Reading a minibinder's interface with a KTSC domain protein

The starting design is a helical minibinder that lays its first and third helices against one helix of its target, a KTSC domain-containing protein from Cyanophyceae.

Target sequence: MIYEAALVNSTAIRLIGYSVVTNTLRVIFRSGSGYDYSNVPVEVFEELLAAESIGTYFQLIRATYQFERLSRVAAQDFLFSAIAQAEFTRLQIEVAA

Starting binder sequence: SIEEIFLKLVNLLAIVLSLDIEEDEENLAKIKKIIYGIVKVEGEKEGKSEEEIEEETEFVFEIFKRNLKKFKKEAKQ

Co-folded model of the target and the binder:
């Protein structure tokens, strides 16, 4: 299962992930909680990332799609993995140059 | 904050992976002591009790172990 993930600059949301295989949007909040939203088209994910206010656009998603809450471990594991992948990519680029 | 701890743990993870350290009981205990030190420094800045520091250490150590297994599996393919 492959998630495309983006660490975002939002007051409430820290990380947005998306799986094109399952059409699942994953959101991790700065509070540490996380949710999976079902049957979200990839275009909606792309629009969310491009929105002037990610938090405002997300309210439409929250109102539209069914969701399940992640366990604390699952949410924080996903966040840790995203930070690790971003940092390893940055370090590998620096070393390769 | 927990994100500041996570960034430091990611750096530790890179070192552990690069040294190909075995996940035996002794090595995990040494890693946990390092993680405790990181959590303690950050926790004392925020006024956390020793109990809170210990609880947070257990939680982030579990996250660290999960990701150590994950990234080792990916490296070995």
């Amino acid at each position: 299962m492959i998630y495309e993930a983006a660490l975002v600059n939002s007051t409430a949301i820290r990380l947005i992930g998306y799986s094109v295989v399952t059409n699942t949007l994953r959101v991790i909040f700065r509070s540490g909680s996380g949710y999976d939203y079902s049957n979200v088209p990839v275009e909606v994910f792309e629009e969310l990332l491009a929105a002037e206010s990610i938090g405002t656009y997300f309210q439409l998603i929250r109102a539209t799609y069914q969701f399940e809450r992640l366990s604390r471990v699952a949410a924080q594991d996903f966040l840790f993995s995203a930070i690790a992948q971003a940092e390893f990519t940055r370090l590998q680029i620096e070393v390769a140059a | 904050s927990i994100e500041e701890i996570f960034l430091k743990l990611v750096n530790l993870l890179a070192i552990v992976l690069s040294l190909d350290i075995e996940e035996d009981e002794e090595n995990l205990a040494k890693i946990k002591k390092i993680i405790y030190g990181i959590v303690k420094v950050e926790g004392e800045k925020e006024g956390k009790s020793e109990e809170e520091i210990e609880e947070e250490t257990e939680f982030v150590f579990e996250i660290f172990k999960r990701n150590l297994k994950k990234f080792k599996k990916e490296a070995k393919q």

In the binder's first helix, F6, L9, V10, L13, A14 and L17 cover a largely nonpolar stretch that includes the target's F80, I83 and F88, while E3 forms a salt bridge with target R14 on a strand. In the third helix, F59, I63, R66 and F71 lie along the target helix, and N67 and K70 make polar contacts with target D77. All the structures and binding effects described here come from computational prediction, and none has been measured in a laboratory.

Each variant is built on the running best, initially the starting design. Substituted residues always belong to the binder, and the partners they touch belong to the target.

1. Q: L9 rests on F80, and F71 covers A84, Q85 and F88. What happens with L9F and F71I? A: The pair is predicted to be severely damaging, and the variant cannot be placed reliably. A ring at 9 may crowd target F80, or isoleucine may cover too little at 71.

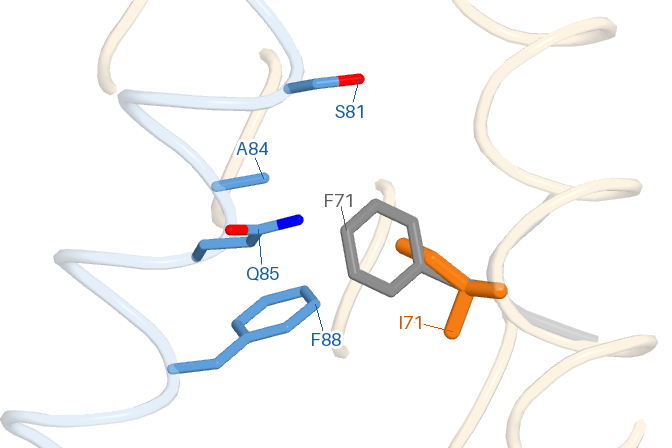
F71I near target S81, A84, Q85 and F88, overlaid on the earlier pose, with the old side chain gray, the new one orange and target residues blue. In every panel, a dashed line is a polar contact in that particular model; the description keeps to bonds found in a majority of the models.

2. Q: L9 touches F80, V10 sits among F80, I83, A84, E87 and F88, L17 meets F88, and R66 meets V73. How do L9I, V10T, L17F and R66K fare? A: The variant ranks far worse, with no dependable binding geometry. Threonine brings a hydroxyl into mostly nonpolar surroundings, a plausible cost, though any of the four could contribute.

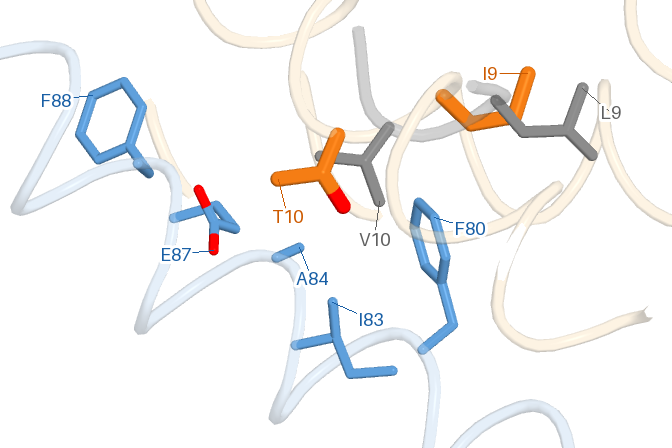
V10T and L9I beside target F80, I83, A84, E87 and F88.

3. Q: F6 contacts Q76, L79, F80 and I83, F59 lies against R72, V73 and Q76, and F64 grazes F80. What about F6L, F59H and F64M? A: Together they are predicted to destabilize the complex greatly, leaving its arrangement uncertain. Replacing three phenylalanines at once may remove too much nonpolar surface.

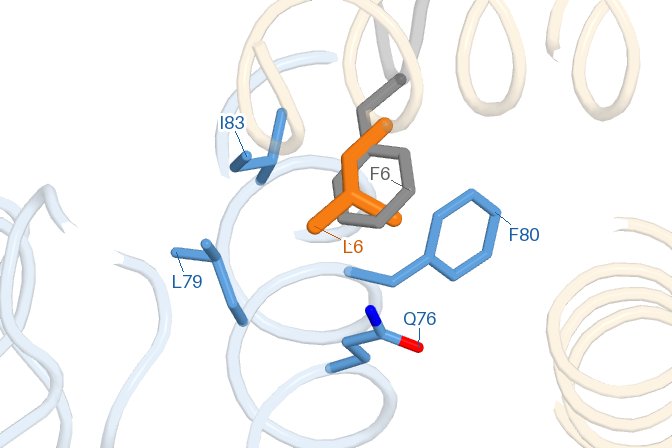
F6L with target Q76, L79, F80 and I83.

4. Q: E3 pairs with R14, V10 sits between F80 and F88, and A14 touches F88. What follows from E3S, V10I and A14I? A: Binding is predicted to weaken sharply. S3 cannot keep the salt bridge, and I14 only brushes E87 and L91. Binder positions 10, 13, 14 and 17 all lose target F88, and F6 loses Q76, suggesting that added bulk displaces the first helix.

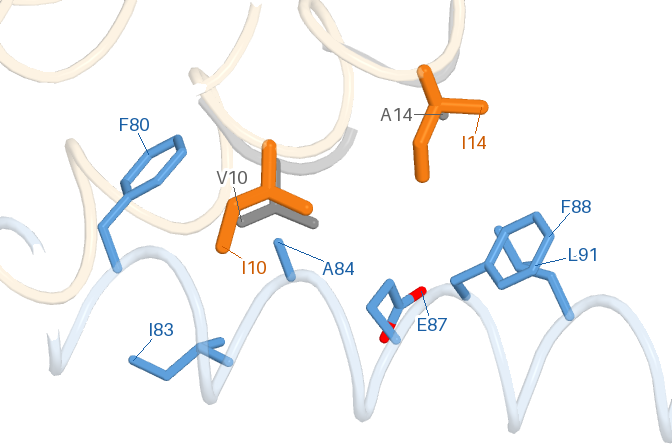
V10I and A14I among target F80, I83, A84, E87, F88 and L91.

5. Q: L17 touches F88, I63 spans Q76, D77 and F80, and F64 skims F80. What do L17R, I63Q and F64Y do? A: They rank far worse, and no trustworthy pose emerges. All three add polarity near the target's aromatic rings, where burying it is probably costly.

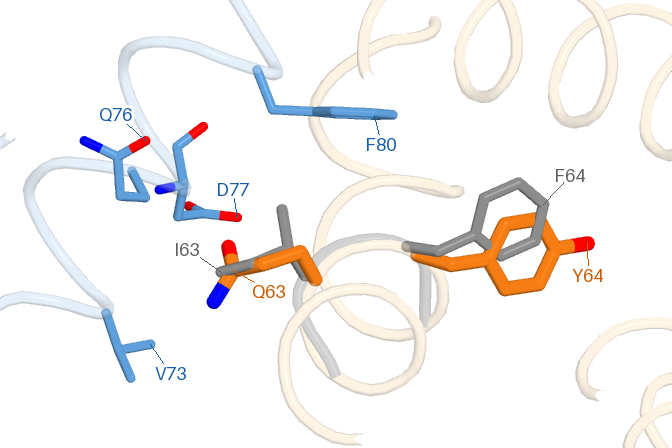
I63Q and F64Y, overlaid on the earlier pose, with target V73, Q76, D77 and F80.

6. Q: F6 lies beside L79 and F80, and F59 beside R72 and V73. How does the complex respond to F6R and F59W? A: The predicted damage is large, and the binder's placement becomes unclear. Arginine would bring a charge into a greasy patch, and tryptophan may be too large at 59.

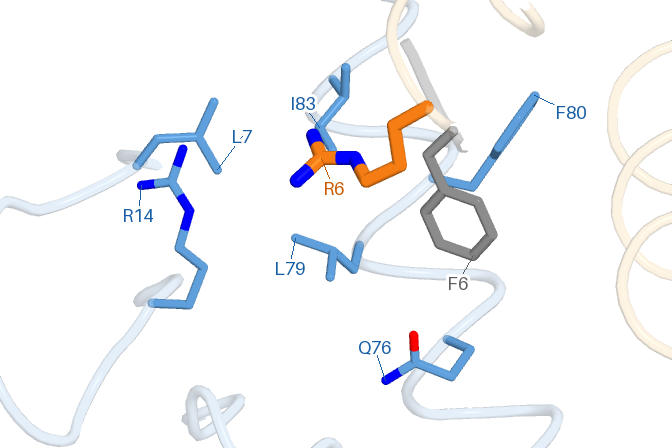
F6R, overlaid on the earlier pose, with target L7, R14, Q76, L79, F80 and I83.

7. Q: F6 and F59 both touch Q76, R66 touches V73, and N67 hydrogen-bonds to D77 while leaning on F80. What comes of F6M, F59Y, R66Y and N67S? A: The complex is predicted to be strongly destabilized, with no settled pose. Serine may be too short to reach target D77, although its effect is not isolated.

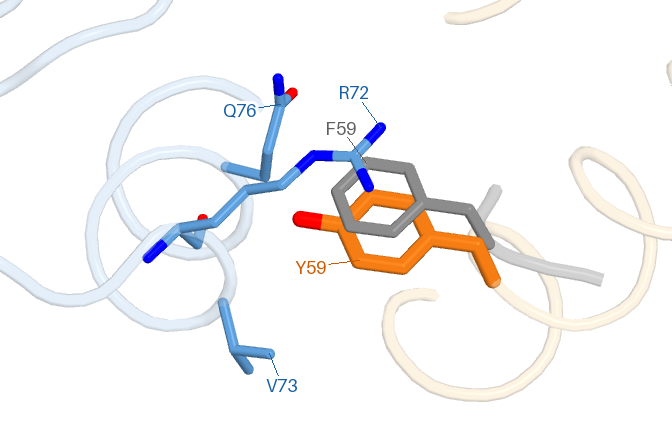
F59Y beside target R72, V73 and Q76.

8. Q: E3 pairs with R14, L13 touches F80 and F88, and N67 bonds to D77. Where do E3R, L13V and N67V leave the design? A: It ranks far worse and lacks a credible docking position. R3 would face a like charge, V13 has less reach, and V67 has no side-chain hydrogen bond to offer, so each is a suspect.

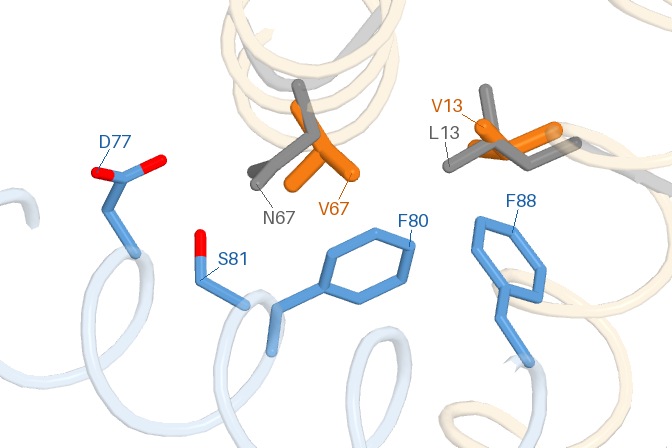
N67V and L13V, overlaid on the earlier pose, with target D77, F80, S81 and F88.

9. Q: F6 contacts the patch around F80, L7 just reaches I83, and N67 bonds to D77. What is the effect of F6M, L7T and N67D? A: Predicted binding weakens greatly, and the pose is unresolved. Aspartate at 67 would probably repel target D77, while methionine lacks the flat face of F6.

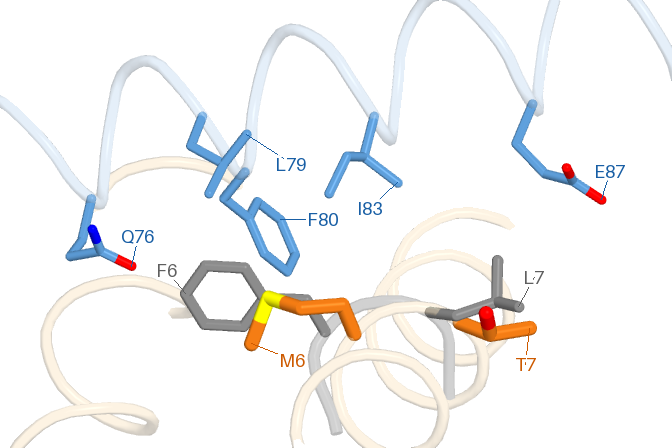
F6M and L7T, overlaid on the earlier pose, with target Q76, L79, F80, I83 and E87.

10. Q: Neither V41, in the second helix, nor E55, in the third, has a lasting target contact. What happens with V41K and E55D? A: The pair is predicted to be advantageous, and both are carried forward in a new running best. Neither new residue holds on to the target, so the contacts do not explain the gain.

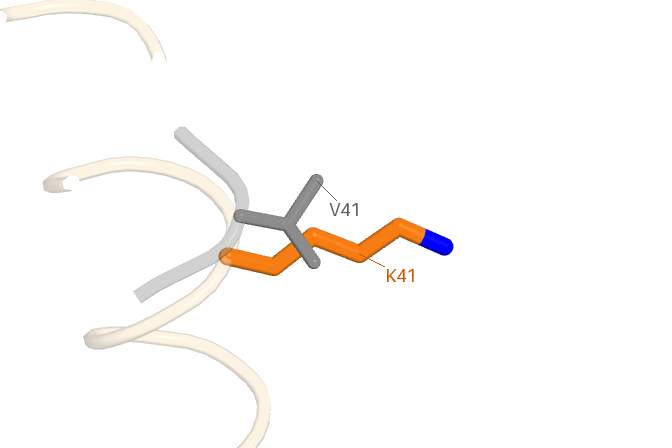
V41K, with no target residue close enough to be drawn.

11. Q: V10 sits among F80, I83, A84, E87 and F88, and I63 now touches Q76 and F80. How do V10I and I63V fare? A: This variant ranks far worse. I10 keeps the same partners, but V63 retains only F80. Binder F6 also loses I83, and K70 loses its salt bridge to D77. Enlarging one side chain while shrinking the other may shift how the helices sit in this background.

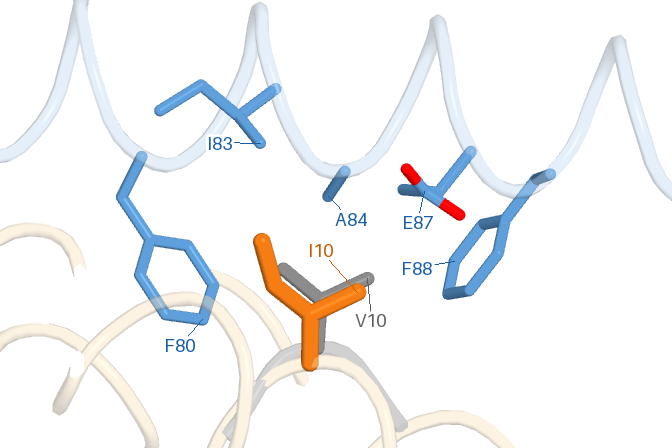
V10I among target F80, I83, A84, E87 and F88.

12. Q: E3 reaches R14 and I83, L13 touches F80 and F88, F59 covers R72, V73 and Q76, and I63 meets Q76 and F80. What about E3D, L13V, F59V and I63F? A: The set is predicted to be very damaging, and no reliable complex is modelled. The shorter residues at 3 and 13 may miss their partners, or a ring at 63 may crowd target F80.

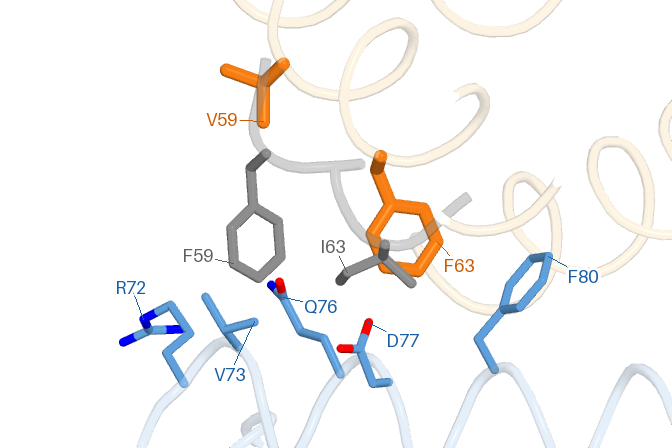
I63F and F59V with target R72, V73, Q76, D77 and F80.

13. Q: L13 and I63 both touch F80, while R66 now only brushes V73 and D77. What do L13K, I63A and R66L bring? A: They are predicted to destabilize the complex severely, leaving the binder without a clear position. A charge at 13 and a mere methyl at 63 would probably both cover target F80 poorly.

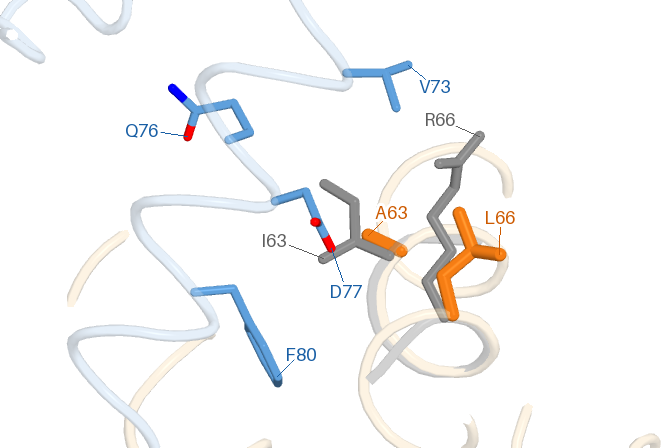
I63A and R66L, overlaid on the earlier pose, with target V73, Q76, D77 and F80.

14. Q: I2 grazes Q76, F59 lies by R72, K70 bonds to D77 and S81, and F71 covers A84, Q85 and F88. What follows from I2Q, F59Y, K70Y and F71W? A: The ranking is far worse and the pose doubtful. Tyrosine cannot replace lysine's salt bridge, and the larger rings may not fit.

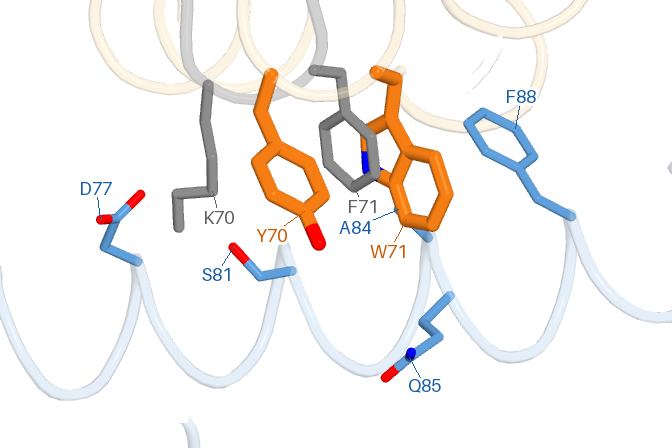
F71W and K70Y with target D77, S81, A84, Q85 and F88.

15. Q: I2 lightly touches Q76, V10 sits between F80 and F88, and E74 has no regular partner. What is the result of I2L, V10I and E74Q? A: Binding is predicted to strengthen, and all three enter the running best. L2 settles against Q76, Q74 hydrogen-bonds to Q85, and I10 keeps valine's partners. Binder F6 loses L79 and I83, and E3 nestles less closely against R14. Since V10I also appears in variants 4 and 11, the new contacts at 2 and 74 may make the difference.

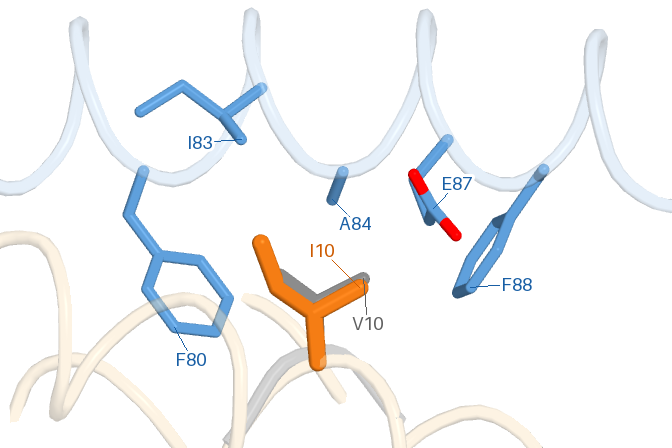
V10I with target F80, I83, A84, E87 and F88.

16. Q: F6 now touches Q76 and F80, A14 touches F88, and F59 covers R72, V73 and Q76. How do F6L, A14M and F59Q perform? A: They are predicted to weaken binding greatly. L6 trades Q76 for L79, M14 reaches A84, E87, F88 and L91, Q59 hydrogen-bonds to R72 and Q76, and binder R66 gains a salt bridge to D77. Yet binder I10 and L13 lose target F88. As in variant 4, a larger residue at 14 may disrupt its neighbors' fit around that ring.

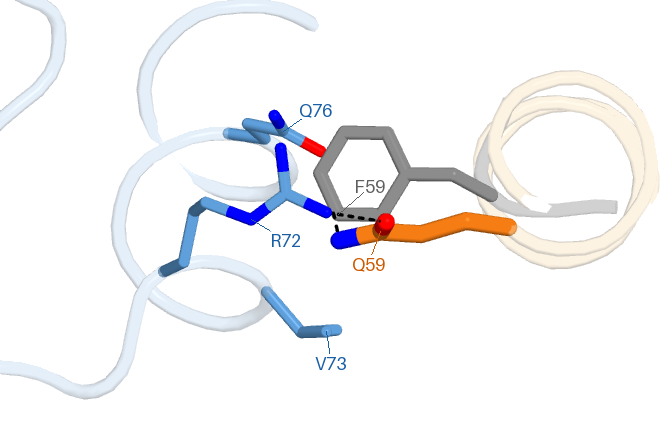
F59Q beside target R72, V73 and Q76.

17. Q: L2 touches Q76, F6 meets Q76 and F80, L17 meets F88, and F59 lies by R72. What happens with L2H, F6W, L17W and F59E? A: The variant ranks far worse, with no convincing placement. Glutamate could in principle pair with target R72, but two tryptophans may overfill the first helix's binding face.

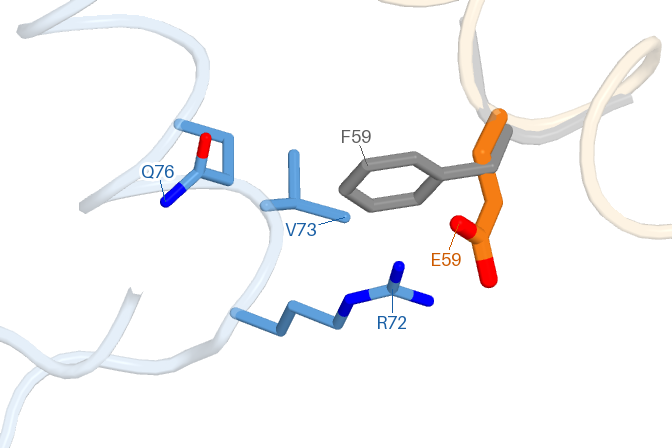
F59E, overlaid on the earlier pose, with target R72, V73 and Q76.

18. Q: L7 skims I83, F59 covers R72, V73 and Q76, V60 has no persistent partner, and I63 touches Q76, D77 and F80. What comes of L7K, F59V, V60Q and I63V? A: The set is predicted to stabilize the complex and becomes the running best. K7 has no stable partner and V59 keeps only R72, but Q60 hydrogen-bonds to Q76, and V63 touches V73, Q76, D77 and F80. Binder D55 gains a salt bridge to R72, F6 regains L79, and E3 pairs with R30 while leaving I83. Smaller residues at 59 and 63 may together let the third helix sit closer, though each also appears in a poorer variant.

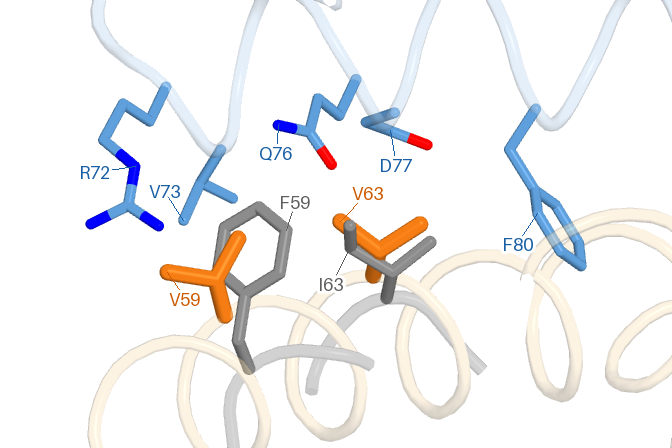
I63V and F59V with target R72, V73, Q76, D77 and F80.

The best design overall is variant 18, which carries I2L, L7K, V10I, V41K, E55D, F59V, V60Q, I63V and E74Q. It ranks far better than the start, and its interface is predicted with confidence.

Final binder sequence: SLEEIFKKLINLLAIVLSLDIEEDEENLAKIKKIIYGIVKKEGEKEGKSEEEIEDETEVQFEVFKRNLKKFKKQAKQ

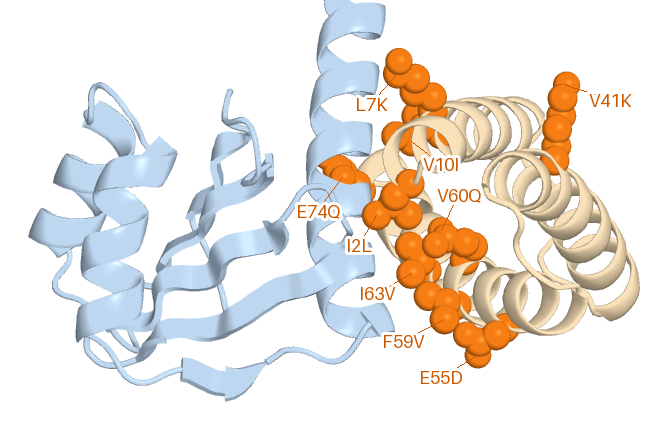
The whole final complex, with the target pale blue, the binder pale orange and side chains that differ from the start as orange spheres.

So what does this target want? The predictions favor nonpolar cover for its F80 and F88: phenylalanine at binder positions 6 and 71, leucine at 9, 13 and 17, valine or isoleucine at 10 and 63 depending on their neighbors, and a small alanine at 14. Position 59 can shrink to valine in suitable company.

Around that core, they favor complementary polar partners. Binder E3 faces target R14 and R30, D55 faces R72, N67 and K70 engage D77 and S81, and glutamines at 60 and 74 hydrogen-bond to Q76 and Q85.

They disfavor bulk at binder position 14, charged or polar residues over the target's aromatic rings, and like charges opposite target R14 or D77. Because every variant combines substitutions, these preferences are inferences about combinations, and new contacts appear to be worth little if they cost the fit around target F80 and F88.